The target was the pilus assembly protein PilZ from Spirochaetia.

Target sequence: MSGGSFFNESLHFRDPAQQKRKKARAQIQAEAEFSLKGSPSYQSCQLVDIGIGGLSFTSRSTLYQGDRVHIRFRLMERSVEFDGEVSRVSGKYVGLAFLDPSEDHLELIQKYIHSNFFDKDKKKP

Starting binder: HLSPDERRQLEIKQAYDILYEIIAAYDQAGDDAKVSGGRMRRRLRNLMRELAAAAKAVSDRIAELEAQ

Folding the sequences together gives this model.
Amino acid sequence: MSGGSFFNESLHFRDPAQQKRKKARAQIQAEAEFSLKGSPSYQSCQLVDIGIGGLSFTSRSTLYQGDRVHIRFRLMERSVEFDGEVSRVSGKYVGLAFLDPSEDHLELIQKYIHSNFFDKDKKKP
Amino acid sequence: HLSPDERRQLEIKQAYDILYEIIAAYDQAGDDAKVSGGRMRRRLRNLMRELAAAAKAVSDRIAELEAQ
């Protein structure tokens, strides 16, 4: 019972500053393809992690903060696509914030995060 | 007036929302623990154990609701 009540209080949902807290994400080893806005060409890349707000990947091409991309990949045996904006770049690592993602795709990401979380717990003694 | 099935689906959706927030809090506490030491790190690791237990409880409740 009361665990939810305790953790709701601990999470401080009432505090606007707390809504900027780190969102759940999961590591992912998957190939993806992205295309810059205005380009018909897709490039391969490797996903690093994913959350409902965005994902990160490694890129062979130079990307800049603010670049608009369309990215596609398979997640839990479904094909998914997102529009996103590059939010950060650190060496080869690129962070992408989703733009107006579909509710269906967000639900799939959420399910992936939940599954990944409990698989990690199974590995602990 | 929600039907029993509609009420059940709403409960499932709410439970998934709670589970997501617990996982996010767990991840945040883990990141904070990586840059903390001593008593603070121990407190953060204790919080992580409690959050993992809460996540398990919510996950089990979801499974119960989905089995109905």
């Amino acid at each position: 019972m009361s665990g939810g009540s305790f953790f709701n209080e601990s999470l401080h949902f009432r505090d606007p500053a707390q809504q900027k807290r780190k969102k759940a994400r999961a590591q992912i080893q998957a190939e993806a393809e992205f295309s810059l806005k205005g380009s018909p060409s897709y490039q391969s890349c490797q996903l690093v992690d994913i959350g409902i707000g965005g994902l990160s990947f490694t890129s062979r091409s130079t990307l800049y903060q603010g670049d608009r991309v369309h990215i596609r990949f398979r997640l839990m045996e479904r094909s998914v696509e997102f529009d996103g904006e590059v939010s950060r770049v650190s060496g080869k690592y690129v962070g992408l914030a989703f733009l107006d993602p579909s509710e269906d795709h967000l639900e799939l990401i959420q399910k992936y995060i939940h599954s990944n979380f409990f698989d990690k717990d199974k590995k602990k003694p | 007036h929600l039907s029993p099935d509609e009420r059940r689906q709403l409960e499932i959706k709410q439970a998934y929302d709670i589970l997501y927030e617990i996982i996010a809090a767990y991840d945040q506490a883990g990141d904070d623990a990586k840059v903390s030491g001593g008593r603070m790190r121990r407190r953060l690791r204790n919080l992580m154990r409690e959050l993992a237990a809460a996540a398990k409880a919510v996950s089990d409740r979801i499974a119960e609701l989905e089995a109905q």

All structures and effects on binding described here were computed, and should be read as plausible estimates rather than measurements.

The first variant put aspartate in place of Tyr26, in the binder's first helix. The starting design could not be placed reliably on the target, so the tyrosine had no assignable partners. The substitution was disfavored by the calculation. The variant's placement was also uncertain, leaving no contacts to explain the result, and the start remained the working design.

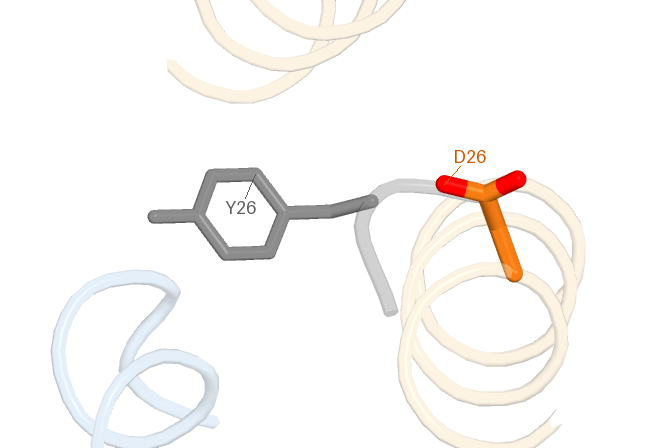
Aspartate in place of Tyr26, with the old binder laid onto the new pose; old side chains are gray, new ones orange and target residues blue, though none is near enough to appear here. These views use one predicted model apiece and draw its polar contacts as dashes; the text follows the consensus of the predictions, so the two can differ.

In the second helix, tyrosine was tried in place of Ala52, whose contacts were likewise unknown. The modelled interface improved greatly, and this became the working design. The binder now adopted a well-defined pose, with Tyr52 against the target's Phe117 and Phe118. A large aromatic ring could probably cover these neighboring phenylalanines as a methyl group could not.

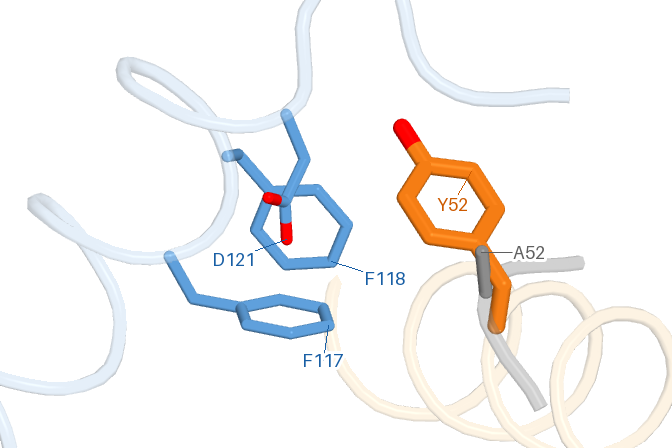
Tyrosine in place of Ala52, with target residues Phe117, Phe118 and Asp121.

Next came proline in place of Asp17, a first-helix residue that hydrogen-bonded to the target's Gln110. This was a predicted loss, and aspartate stayed. Proline only grazed Gln110 and made no hydrogen bond to it. Its ring may have disturbed how this particular design sat on the target, although the contacts did not establish a cause.

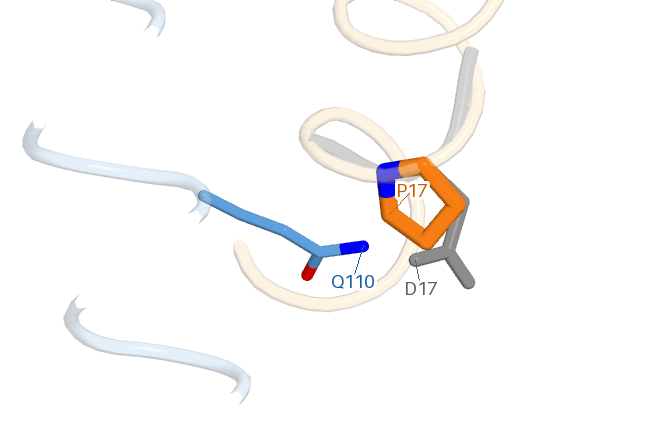
Proline in place of Asp17, with the target's Gln110.

Threonine in place of Ile22 altered a first-helix position with no persistent target contact. The substitution was expected to reduce affinity and was dropped. Threonine did not engage the target either, so the cost may have lain within the binder, where a smaller, more polar side chain could loosen the packing of the helices.

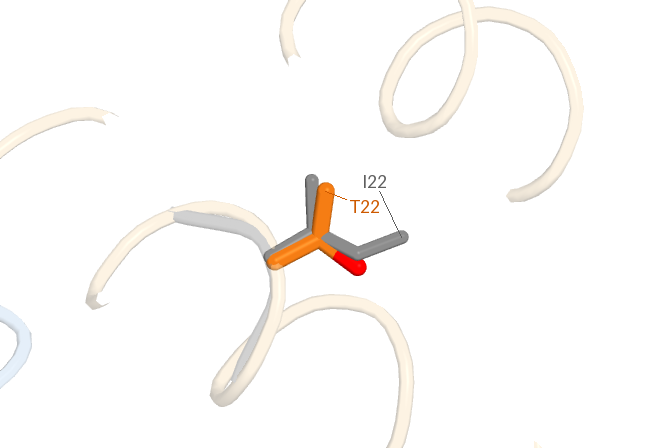
Threonine in place of Ile22, with the old binder laid onto the new pose and no target residue nearby.

Arginine was then tested in place of Leu47, which had no steady target partner from its position in the second helix. The change was predicted to be neutral, and leucine was retained. Arginine found no partner either. The pose shifted and the binder's Arg49 left the target's Pro125, suggesting that this contact mattered little.

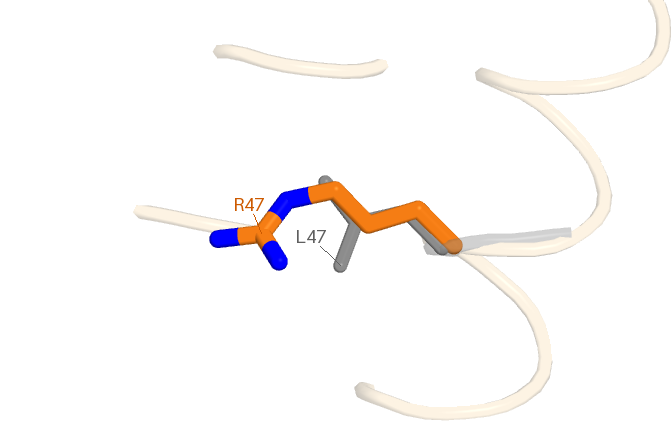
Arginine in place of Leu47, with the old binder superimposed on the new pose and no target residue in range.

Another variant had threonine in place of Ser59. This second-helix serine hydrogen-bonded to the target's His114 and lay against both that histidine and Phe118. The modelled interface deteriorated sharply, so serine stayed. Threonine preserved the interactions with His114 but lost Phe118, while the binder's Tyr16 and Gln28 parted from the target's His114 and Lys22, respectively. The site was probably too tight for an extra methyl group.

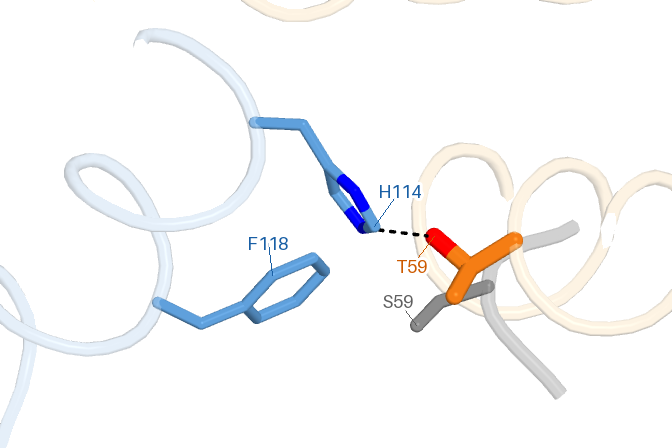
Threonine in place of Ser59, with target residues His114 and Phe118.

Back in the first helix, isoleucine went in place of Tyr16, which rested on the target's Lys111 and His114. The calculation disfavored it, and it was not kept. Isoleucine touched Gln110 and His114 instead. Elsewhere, binder Ile23 traded the target's Ala24 for His114, binder Ala24 lost the target's Lys23, and binder Ser59 no longer packed against His114. The shorter, branched side chain seemed to seat the helix less well than a flat ring.

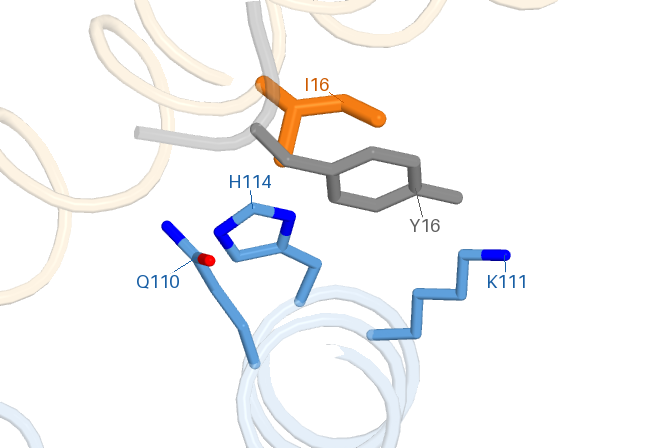
Isoleucine in place of Tyr16, with target residues Gln110, Lys111 and His114.

Methionine in place of Lys56 changed a second-helix residue that leaned on the target's Phe118. It was predicted to be deleterious, and lysine remained. Methionine still met Phe118, as now did the binder's Ala55 in a shifted pose. These contacts did not explain the predicted loss, though lysine's charge may have been useful.

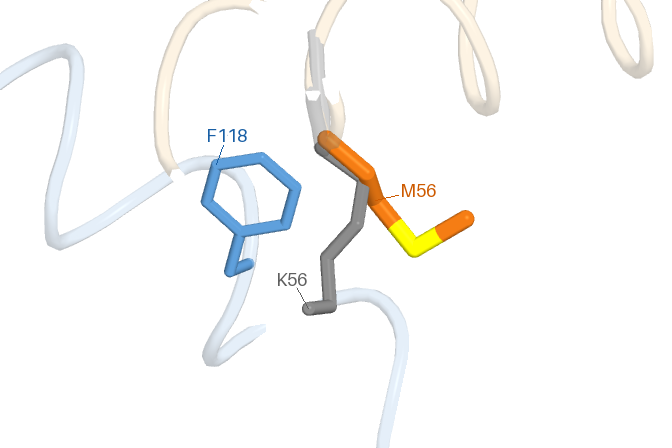
Methionine in place of Lys56, with the target's Phe118.

Farther along that helix, proline was put in place of Arg61, which made no lasting contact with the target. The predicted loss was large, and the variant was discarded. It could no longer be positioned with confidence. Proline lacks the amide hydrogen needed for helical hydrogen bonding, and may have distorted the stretch carrying the binder's Ser59.

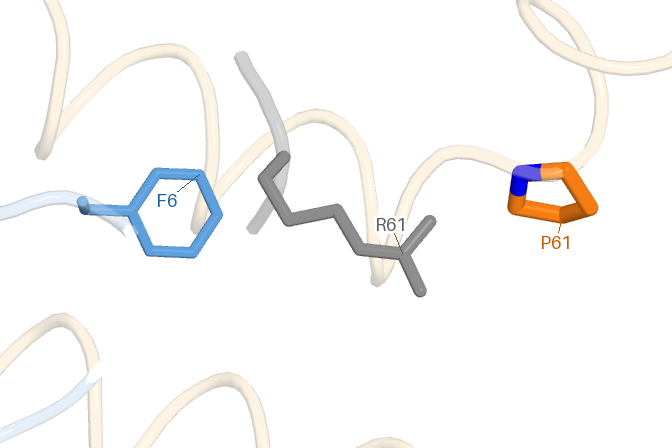
Proline in place of Arg61, with the variant laid onto the earlier design's pose and the target's Phe6 drawn.

The same position was also tried with phenylalanine in place of Arg61, again with no steady target contact at stake. This was expected to reduce affinity, so arginine stayed. The ring gained no stable partner, and the pose moved. Binder Tyr20 switched its hydrogen bond from the backbone of target Ala24 to that of Gln110, against which it also packed, while binder Tyr16 lost the target's Lys111 and binder Asp17 lost its bond to Gln110. A charged, helix-friendly residue here perhaps supported the interface indirectly.

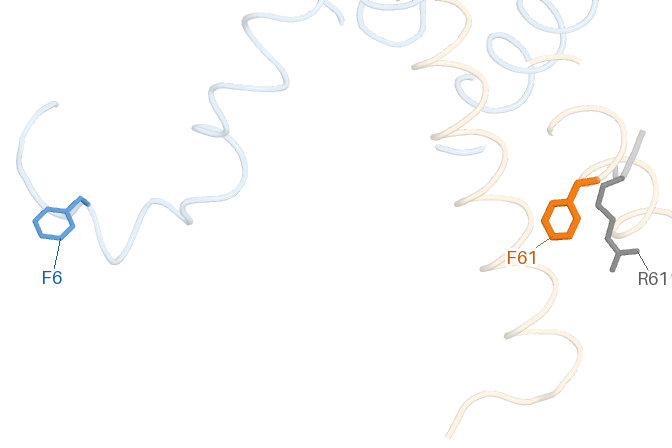
Phenylalanine in place of Arg61, with the target's Phe6.

Threonine in place of Ile18 followed, at a first-helix site that had no consistent target contact in the working design. The modelled interface was essentially unchanged, and isoleucine was kept. Threonine made no consistent contact either, which may be why its polarity was tolerated.

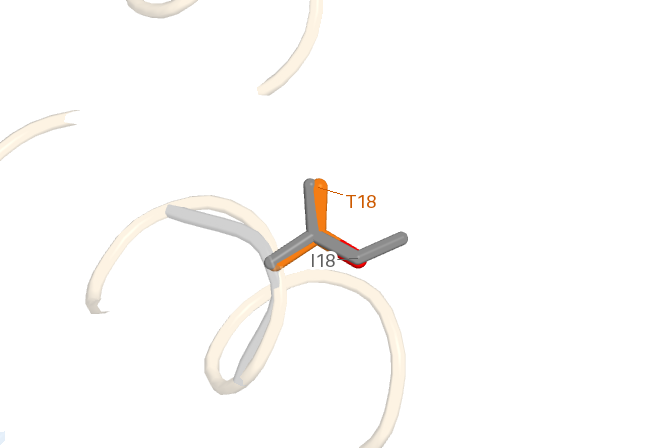
Threonine in place of Ile18, with the old binder laid onto the new pose and no target residue close enough to show.

Serine was introduced in place of the binder's Ala24, a first-helix residue lying against Lys23 and Ala24 in a target loop. The result was a predicted gain, and serine entered the working design. It preserved that packing and added a hydrogen bond to the backbone of the target's Ala24. Loops often leave backbone groups available, and a small hydroxyl could plausibly reach one without crowding.

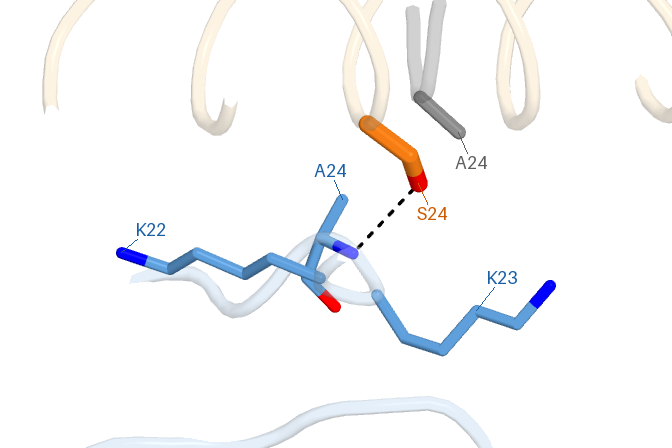
Serine in place of binder Ala24, with target residues Lys22, Lys23 and Ala24.

On that background, glutamine went in place of Asp17, which still hydrogen-bonded to the target's Gln110. The calculation showed no real preference, and aspartate was retained. Glutamine only brushed Gln110, suggesting that the hydrogen bond was dispensable and that its loss alone had not caused the earlier proline result.

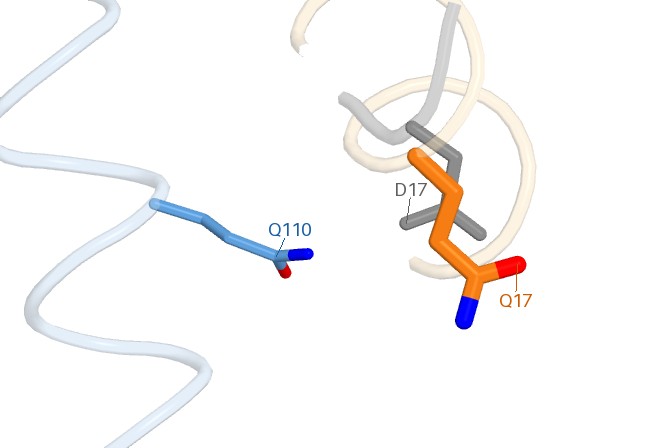
Glutamine in place of Asp17, with the target's Gln110.

Valine in place of Tyr52 changed the binder residue that covered the target's Phe117 and Phe118. The modelled interface deteriorated, and tyrosine stayed. Valine reached only Phe117, and although the binder's Ala55 now touched both rings, this apparently did not compensate. As with alanine, the side chain was probably too small to span the aromatic patch.

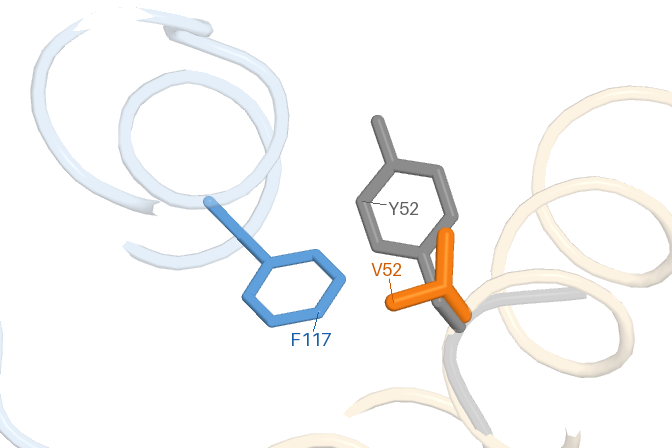
Valine in place of Tyr52, with the old binder laid onto the new pose and the target's Phe117 drawn.

Leucine was then put in place of Tyr20, which reached from the first helix to the target's Lys23, Ala24, Ile52 and Ile113. This was expected to enhance affinity and was carried forward. Leucine gave up Lys23 but held the aliphatic residues. Binder Tyr16 gained a hydrogen bond to the target's His114, and binder Ser24 moved its hydrogen bond from the backbone of target Ala24 to that of Lys22. A compact, nonpolar side chain likely fitted this greasy patch better and let its neighbors settle.

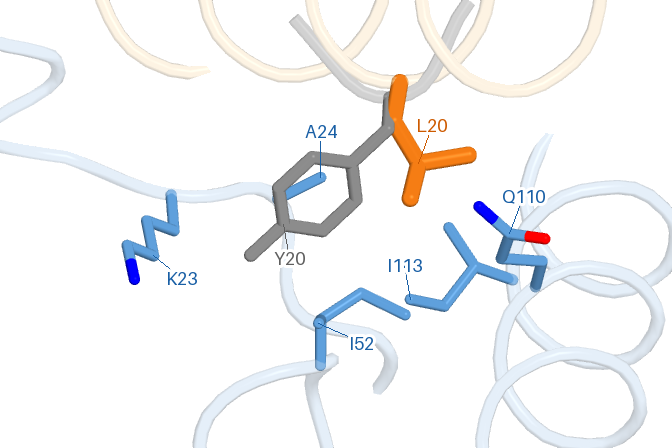
Leucine in place of Tyr20, with target residues Lys23, Ala24, Ile52, Gln110 and Ile113.

Proline in place of Asp17 was tested in this working design too, where aspartate only skimmed the target's Gln110. Here it was predicted to be neutral, and it was not adopted. Proline touched Gln110 just as lightly, and the binder's Ile62 picked up the target's His114. The cost of proline at this site apparently depended on the surrounding sequence, which now included Leu20 and Ser24.

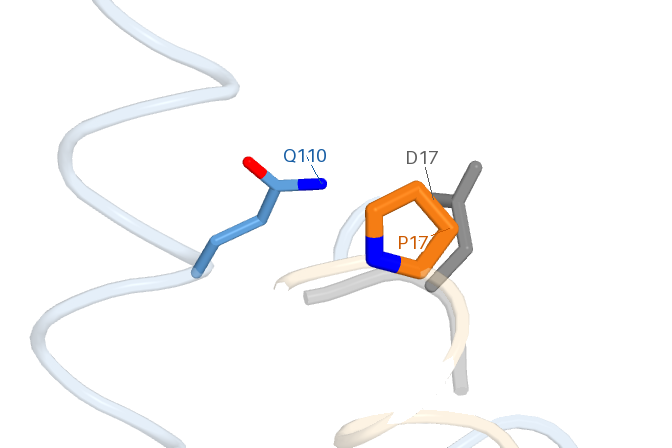
Proline in place of Asp17, shown beside the target's Gln110.

Lysine in place of Ala57 changed a second-helix residue with no sustained target contact. Neither a gain nor a loss was predicted, and alanine remained. Lysine also stayed clear of the target, presumably leaving its charge in solvent.

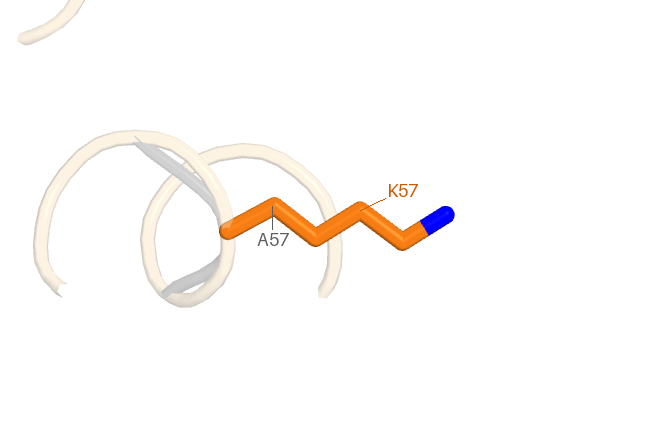
Lysine in place of Ala57, with the old binder superimposed on the new pose and no target residue nearby.

The best design overall carried leucine in place of Tyr20, serine in place of Ala24 and tyrosine in place of Ala52. It was strongly favored over the start by the calculation, and its interface was predicted with confidence.

Final binder: HLSPDERRQLEIKQAYDILLEIISAYDQAGDDAKVSGGRMRRRLRNLMRELYAAAKAVSDRIAELEAQ

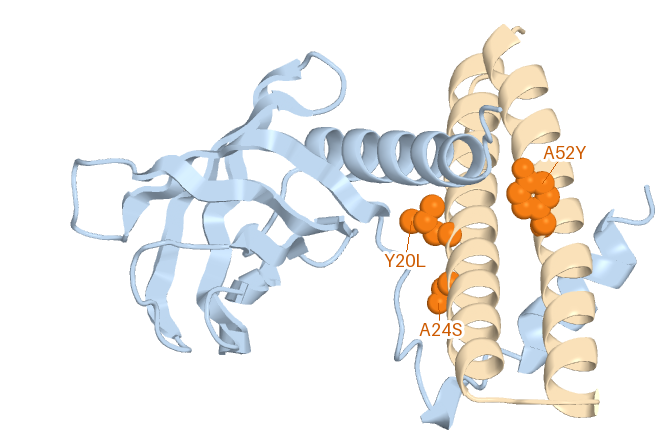
The whole final complex, with the target pale blue, the binder pale orange and the side chains that differ from the start as orange spheres.

Taken together, the predictions favored a binder that covered the target helix from Gln110 to Asp121 and reached the loop from Lys22 to Ala24. On the binder's second helix, this meant a large aromatic at position 52 for the target's Phe117 and Phe118, lysine rather than methionine at 56 beside Phe118, and a small serine at 59 bonding to His114. On the first helix, it meant tyrosine at 16 against His114, leucine at 20 for the target's Ala24, Ile52 and Ile113, and serine at 24 for the loop backbone.

In the final model, binder Ile18, Leu19, Ile23 and Tyr26 added packing, while binder Lys13 and Asp31 formed salt bridges with the target's Glu103 and Lys22, respectively, although no variant tested those bridges. Binder positions 18, 47 and 57 tolerated the polar residues tried, and position 17 tolerated glutamine but accepted proline only in one background. The predictions argued against shrinking the aromatics at 16 and 52, adding a branch at 59, placing threonine at 22 or aspartate at 26, and replacing Arg61 with phenylalanine or, especially, proline.